Researcher: A tryptophan stands out at this site, on a strand it shares with acidic residues, near a group of histidines. The target is a metallopeptidase domain-containing protein from unclassified Gemmatimonadota, possibly just one domain of it, and the binder is a nanobody.

The target sequence is MVLLARSEIRRRIRASAGLTYLNDIVAASSDSGLHRWDNRRARPVRVYLTAGTVANFQPAFLDAVRSAFQGWEQAGVPVRFALDADSASAEVRFQWRIQFEGERTGQTDLEWDDDGRLTSGVVTLATFDPKGQPLTPDDLRVMAMHEIGHLIGLDHSHDPGDLMYAAPKVRELSPRDIATAQLLYQLAPGTLRAGG

The starting nanobody is QVQLVESGGGLVQPGGSLRLSCAASGSTRSINTMGWYRQAPGEQRESVASMDRYGYTTYADSVKGRFTISRDNAKNTVALQMNSLKPEDTAVYYCHAYRVVLLLELDYWGQGTQVTVSS

How should I read the results?

Modeller: Every structure and outcome is computed, and none is measured in a laboratory. Numbering runs sequentially along each chain, with no antibody scheme. Each variant is built on the running best, initially the starting nanobody, and compared with it.

Researcher: What happens with p.Asn32Gly in CDR1 and p.Tyr54Leu in CDR2?

Modeller: The pair is predicted to weaken binding greatly, leaving no reliable pose. In the starting design, Asn32 rests against target Asp109 and hydrogen-bonds to the Leu110 backbone, while Tyr54 lies against target His150 and Asp155. Glycine has no side chain and leucine no flat ring, so either loss could matter.

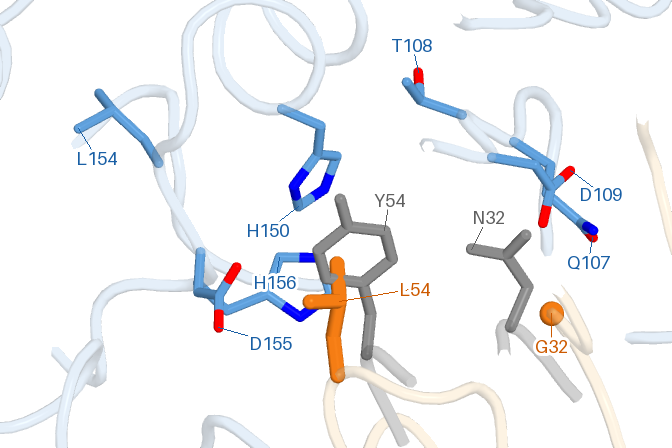
Replacements p.Asn32Gly and p.Tyr54Leu near target Asp109, His150 and Asp155, with old side chains gray, new ones orange and target residues blue. These views use one predicted model apiece and draw its polar contacts as dashes; the text goes by what most predictions agree on, which may be fewer bonds.

Researcher: And p.Arg29Leu in CDR1 with p.Val100Ile in CDR3?

Modeller: Binding is predicted to weaken sharply, and the nanobody cannot be placed with confidence. Binder Arg29 lies against the tryptophan, target Trp112, and Val100 against target Asp109 and Val122. Leucine gives up a positive charge beside an acidic stretch, which may be costly, but this variant cannot separate the replacements.

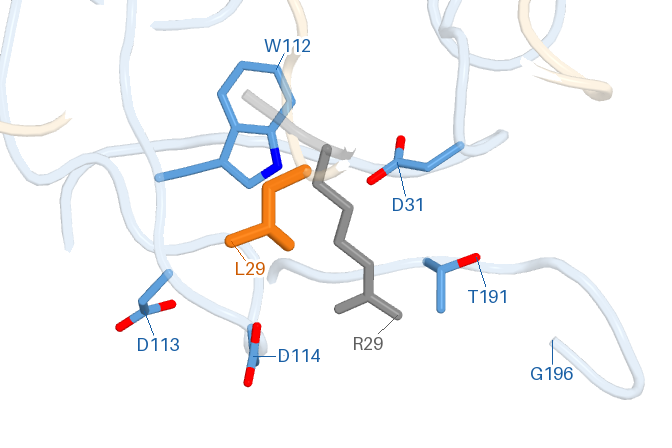
Replacement p.Arg29Leu, overlaid on the earlier pose, near target Trp112, Asp113 and Asp114.

Researcher: What about p.Val100Pro alone?

Modeller: It is predicted to weaken binding severely. With no dependable pose, I can only infer that proline, which restricts the backbone and lacks an amide hydrogen, distorts CDR3 where valine meets target Asp109 and Val122.

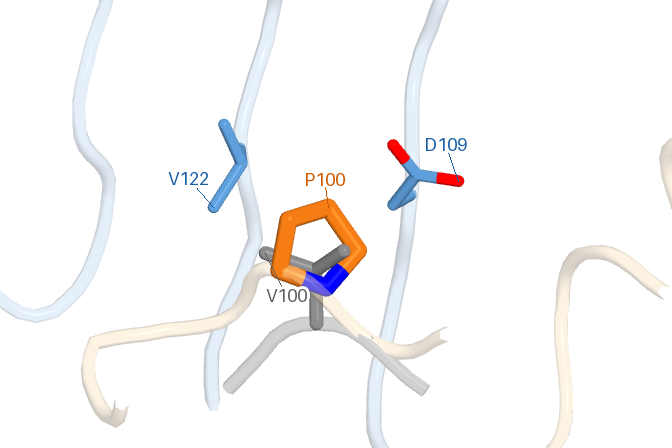
Replacement p.Val100Pro beside target Asp109 and Val122.

Researcher: Suppose p.Asn32Ser comes with p.Val100Tyr.

Modeller: That is also predicted to weaken binding greatly, with no trustworthy placement. Serine may be too short to reach the target's Leu110 backbone as asparagine does, and tyrosine may be too bulky for the spot beside target Val122.

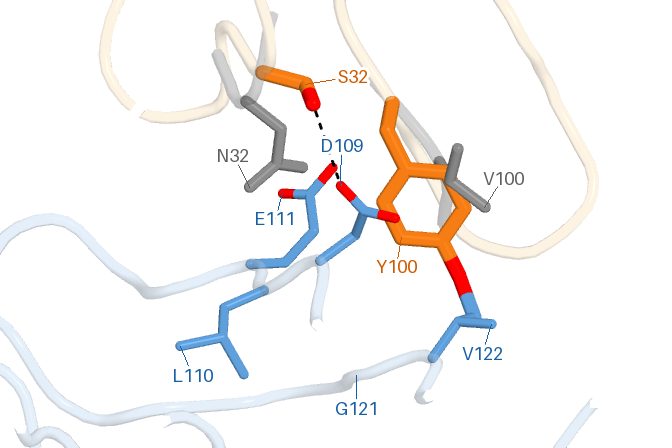
Replacements p.Asn32Ser and p.Val100Tyr near target Asp109, Leu110 and Val122.

Researcher: How does p.Tyr56Gln in CDR2 fare?

Modeller: This single replacement is predicted to weaken binding drastically, and the pose becomes uncertain. Tyr56 packs against target Arg104 and His156, and hydrogen-bonds to both His156 and the Ala166 backbone. Glutamine can form hydrogen bonds too, so the ring's surface and reach probably matter.

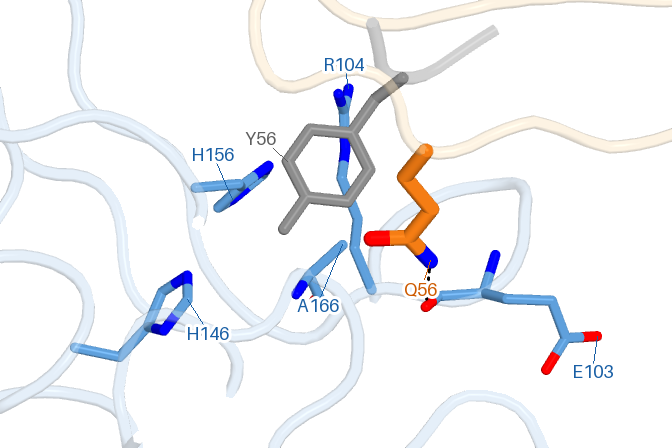
Replacement p.Tyr56Gln near target Arg104, His156 and Ala166.

Researcher: And p.Tyr56Arg together with p.Arg99Ala in CDR3?

Modeller: They are predicted to weaken binding heavily, and no convincing complex emerges. Arginine at 56 would replace the ring with a positive charge near target Arg104, while alanine at 99 cannot keep the salt bridge to target Glu111. Either could be responsible.

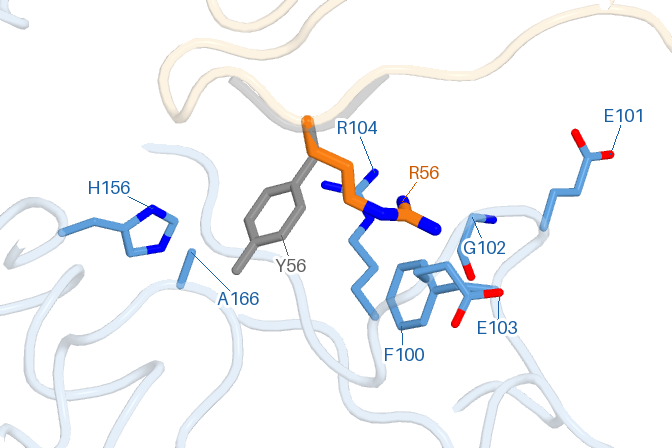
Replacement p.Tyr56Arg, overlaid on the earlier pose, near target Glu103, Arg104 and His156.

Researcher: What does p.Ser30Asn do in CDR1?

Modeller: It is predicted to strengthen binding, and the variant becomes the running best. Binder Ser30 touches target Glu111 and hydrogen-bonds to it and to the Trp112 backbone. Asparagine keeps the packing and the bond to the backbone but loses the bond to Glu111, so the contacts do not explain the gain.

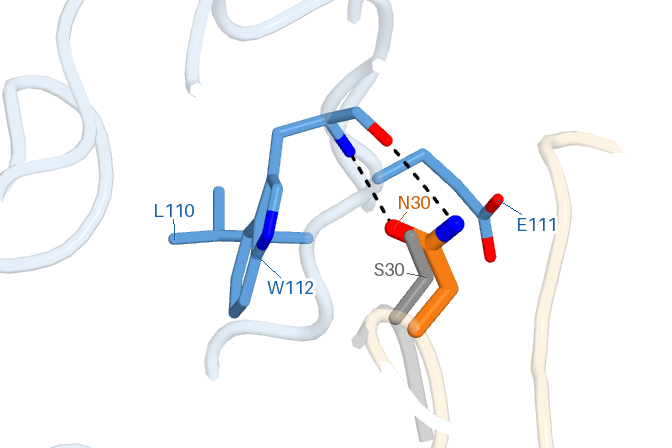
Replacement p.Ser30Asn beside target Leu110, Glu111 and Trp112.

Researcher: What of p.Asp52Phe and p.Tyr54Val, both in CDR2?

Modeller: Together they are predicted to weaken binding greatly, with no settled pose. Phenylalanine cannot reproduce Asp52's salt bridge to target Arg104. Valine offers much less surface than Tyr54, which now lies against target His150, Asp155 and His156 and bonds to His156 through its own backbone.

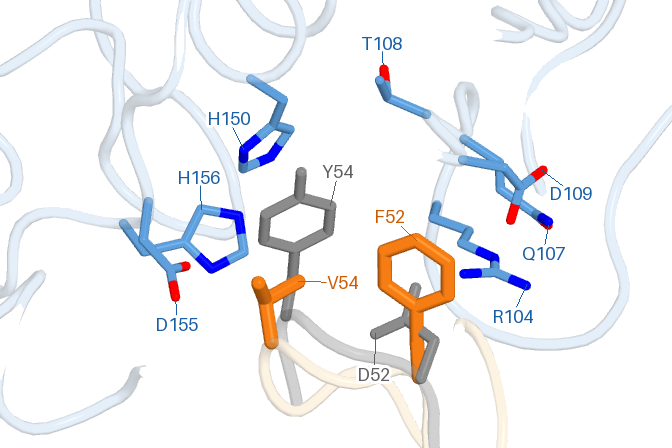
Replacements p.Asp52Phe and p.Tyr54Val, overlaid on the earlier pose, near target Arg104, His150 and His156.

Researcher: And if the tyrosines change together, as p.Tyr54His and p.Tyr56Asp?

Modeller: Binding is predicted to weaken steeply, and the binder's position is unresolved. Histidine offers a smaller ring to target His150. Aspartate might seem to suit target Arg104, but is probably too short to reach His156 and Ala166 as tyrosine does.

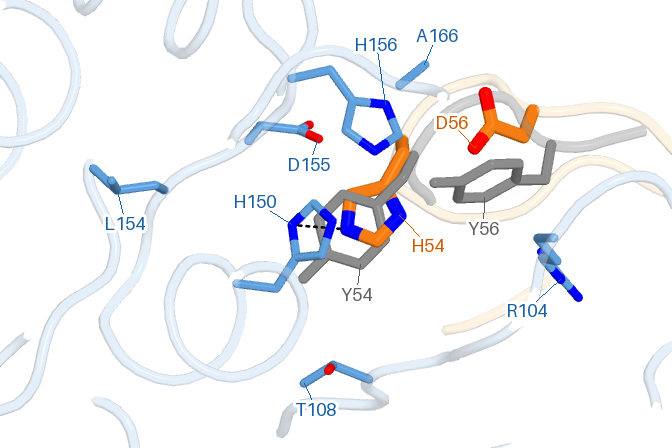
Replacements p.Tyr54His and p.Tyr56Asp near target Arg104, His150, His156 and Ala166.

Researcher: What happens in CDR3 with p.Val100Ile and p.Leu102Tyr?

Modeller: This combination is predicted to strengthen binding, so both carry into the running best. Where valine meets target Asp109 and Val122, isoleucine lies along Asp109, Leu110, Glu111 and Gly121. Position 102 trades packing on target Glu91 and Ser120 for a hydrogen bond from its backbone to Glu111. Binder Tyr98 and Leu103 gain contacts with target Asp109 and Ser120 respectively, though Arg99's salt bridge is lost.

The loop may fit the strand better, but neither replacement can take sole credit. Since isoleucine is tolerated here, suspicion for the earlier pairing falls on p.Arg29Leu, although the backgrounds differ.

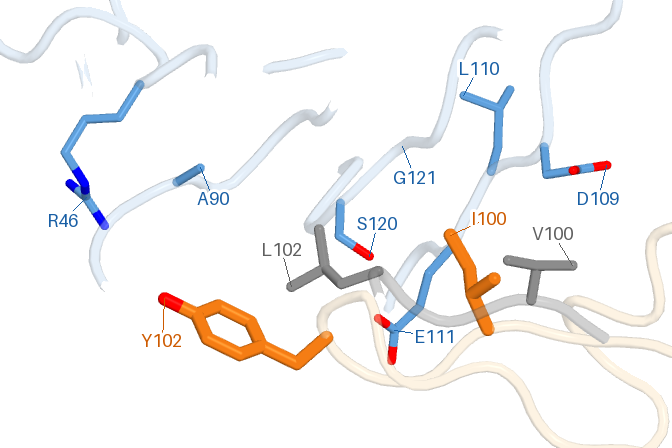
Replacements p.Val100Ile and p.Leu102Tyr near target Asp109, Leu110, Glu111 and Ser120.

Researcher: How about p.Ile31Thr in CDR1 with p.Arg53Tyr in CDR2?

Modeller: These are predicted to strengthen binding, and both join the running best. Ile31 has no steady contact, whereas threonine touches target Trp112 and hydrogen-bonds to the Leu110 backbone, with a main-chain pairing to Leu110 as well. Tyr53 keeps arginine's contact with Trp112, adds packing on target Ser30 and bonds to that serine's backbone.

The pose shifts too. Binder Arg29 now bonds to the Trp112 backbone through its own main chain, while Asn30 loses its bond there and Asn32 leaves target Asp109. Binder Tyr56 gains packing on target Ala166, and framework Asn73 on target Ser29. I infer that CDR1 lies better along the strand, though the replacements' shares are unknown.

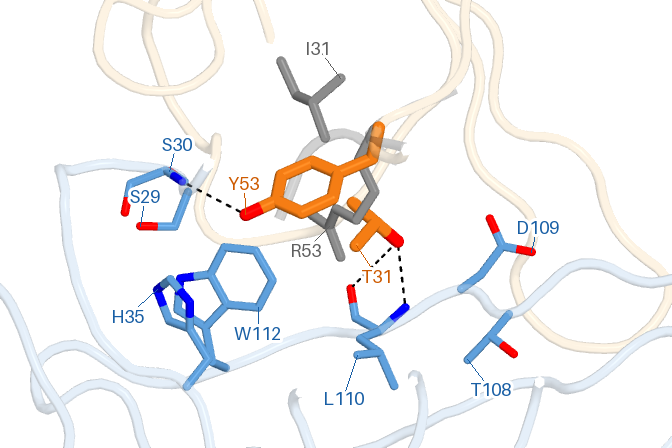
Replacements p.Ile31Thr and p.Arg53Tyr near target Ser30, Leu110 and Trp112.

Researcher: And p.Tyr53His with p.Tyr98Arg in CDR3?

Modeller: They are predicted to weaken binding, though a pose survives. His53 only grazes target Trp112 and loses the contacts with target Ser30. Tyr98 merely brushes target Gln107, and arginine finds no steady partner. Binder Tyr102 moves from target Tyr48 to bond with Ser87, and Leu103 loses its backbone bond to target Gln95. Histidine's shorter reach is a plausible cause, but the CDR3 rearrangement may contribute.

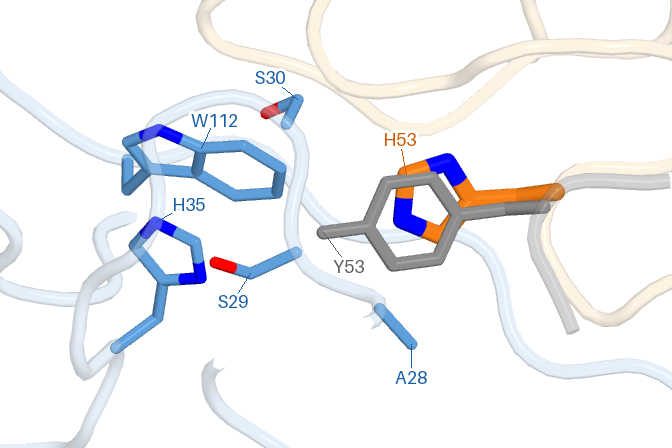
Replacement p.Tyr53His near target Ser29, Ser30 and Trp112.

Researcher: What comes of p.Thr31Val and p.Tyr54Ser?

Modeller: The pair is predicted to weaken binding greatly, without a credible pose. Valine matches threonine's shape but lacks the hydroxyl that can bond to the target's Leu110 backbone. Serine removes the ring that rests on target His150 and Asp155. Both losses could count.

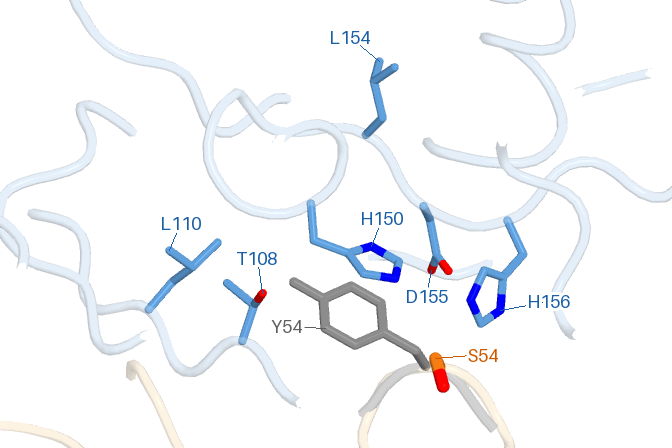
Replacement p.Tyr54Ser, overlaid on the earlier pose, near target His150, Asp155 and His156.

Researcher: What about reversing a charge with p.Arg99Asp?

Modeller: By itself it is predicted to weaken binding severely, and the placement becomes unreliable. In the running best, Arg99 again forms its salt bridge with target Glu111. Since an earlier improvement comes without that bridge, repulsion from the acidic strand may matter as much as the lost pairing.

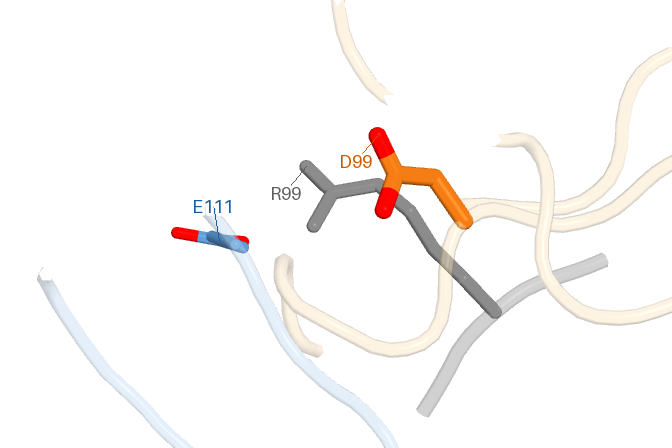
Replacement p.Arg99Asp, overlaid on the earlier pose, beside target Glu111.

Researcher: And p.Tyr53Asp with p.Val101Ala in CDR3?

Modeller: Binding is predicted to weaken dramatically, with no well-defined complex. Val101 makes only glancing contact with target Glu111 and Val122, so I suspect position 53, where short, charged aspartate would cover Trp112 poorly compared with tyrosine or arginine. An effect of alanine on the loop remains possible.

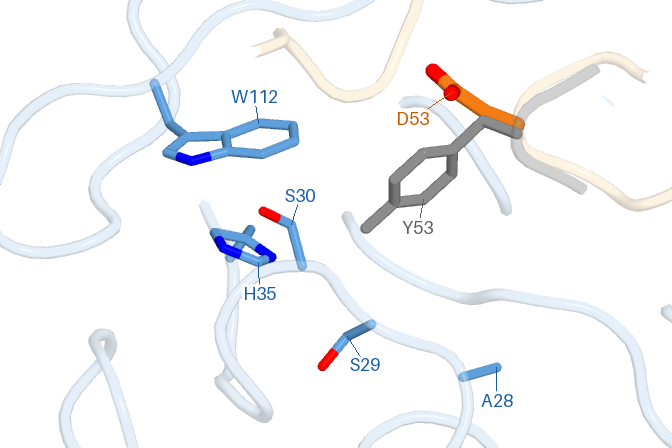
Replacement p.Tyr53Asp, overlaid on the earlier pose, near target Ser30 and Trp112.

Researcher: What does p.Thr31Trp do?

Modeller: It is predicted to weaken binding greatly. The pose shifts, and tryptophan makes no steady contact where threonine meets target Leu110 and Trp112. Binder Asn30 leaves Glu111 for those residues and Asn32 regains Asp109, but Arg29 and Tyr54 lose their backbone bonds to target Trp112 and His156 respectively. The indole is probably too large to lie against the strand.

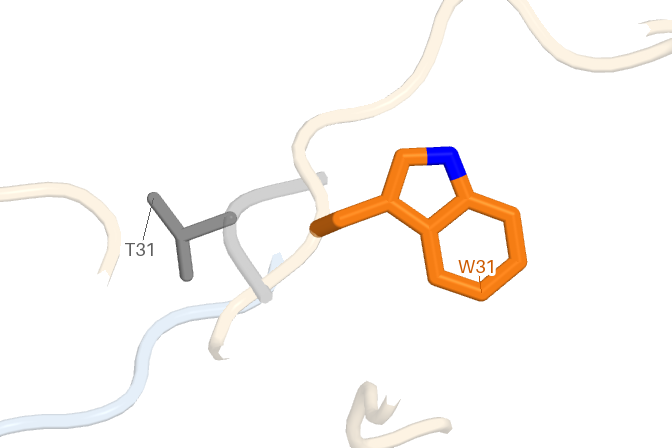
Replacement p.Thr31Trp, with the old binder overlaid on the new pose and no target residue near enough to draw.

Researcher: Which design is best overall?

Modeller: The one carrying p.Ser30Asn, p.Ile31Thr, p.Arg53Tyr, p.Val100Ile and p.Leu102Tyr. Its interface is confidently modelled, and it is predicted to bind far more strongly than the start.

Its sequence is QVQLVESGGGLVQPGGSLRLSCAASGSTRNTNTMGWYRQAPGEQRESVASMDYYGYTTYADSVKGRFTISRDNAKNTVALQMNSLKPEDTAVYYCHAYRIVYLLELDYWGQGTQVTVSS

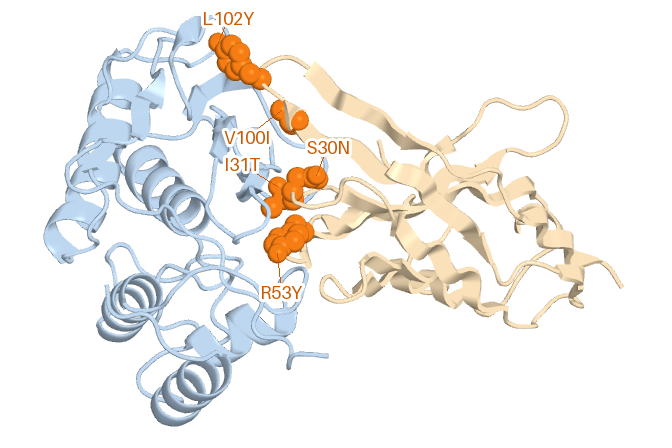
The whole final complex, with the target pale blue, the binder pale orange and side chains that differ from the start as orange spheres.

Researcher: So what does this target want from a binder?

Modeller: The predictions favor a binder that follows the target strand from Asp109 to Trp112. In CDR1, that means a small, hydroxyl-bearing Thr31 at target Leu110, Asn30 against Glu111, and Arg29 pairing with the Trp112 backbone and forming a salt bridge to Asp114.

In CDR2 they favor tyrosines: binder position 53 against target Ser30 and Trp112, 54 against His150 and Asp155, and 56 among Arg104, His156 and Ala166. Opposite charges pair binder Asp52 with target Arg104 and binder Arg99 with target Glu111. In CDR3, a branched aliphatic Ile100 meets target Asp109 and Val122, Tyr102 rests on Tyr48 and Arg93, and Leu103 on Gln95. Framework Asn73 and Ala74 bond to the target backbone at Ala28 and Ser29.

The clearest things to avoid, each shown by a single replacement, are tryptophan at binder position 31, glutamine at 56, aspartate at 99 and proline at 100. The predictions also lean against shrinking Asn32, Tyr53 or Tyr54 and removing the charge of Arg29 or Asp52, but that evidence comes only from paired replacements.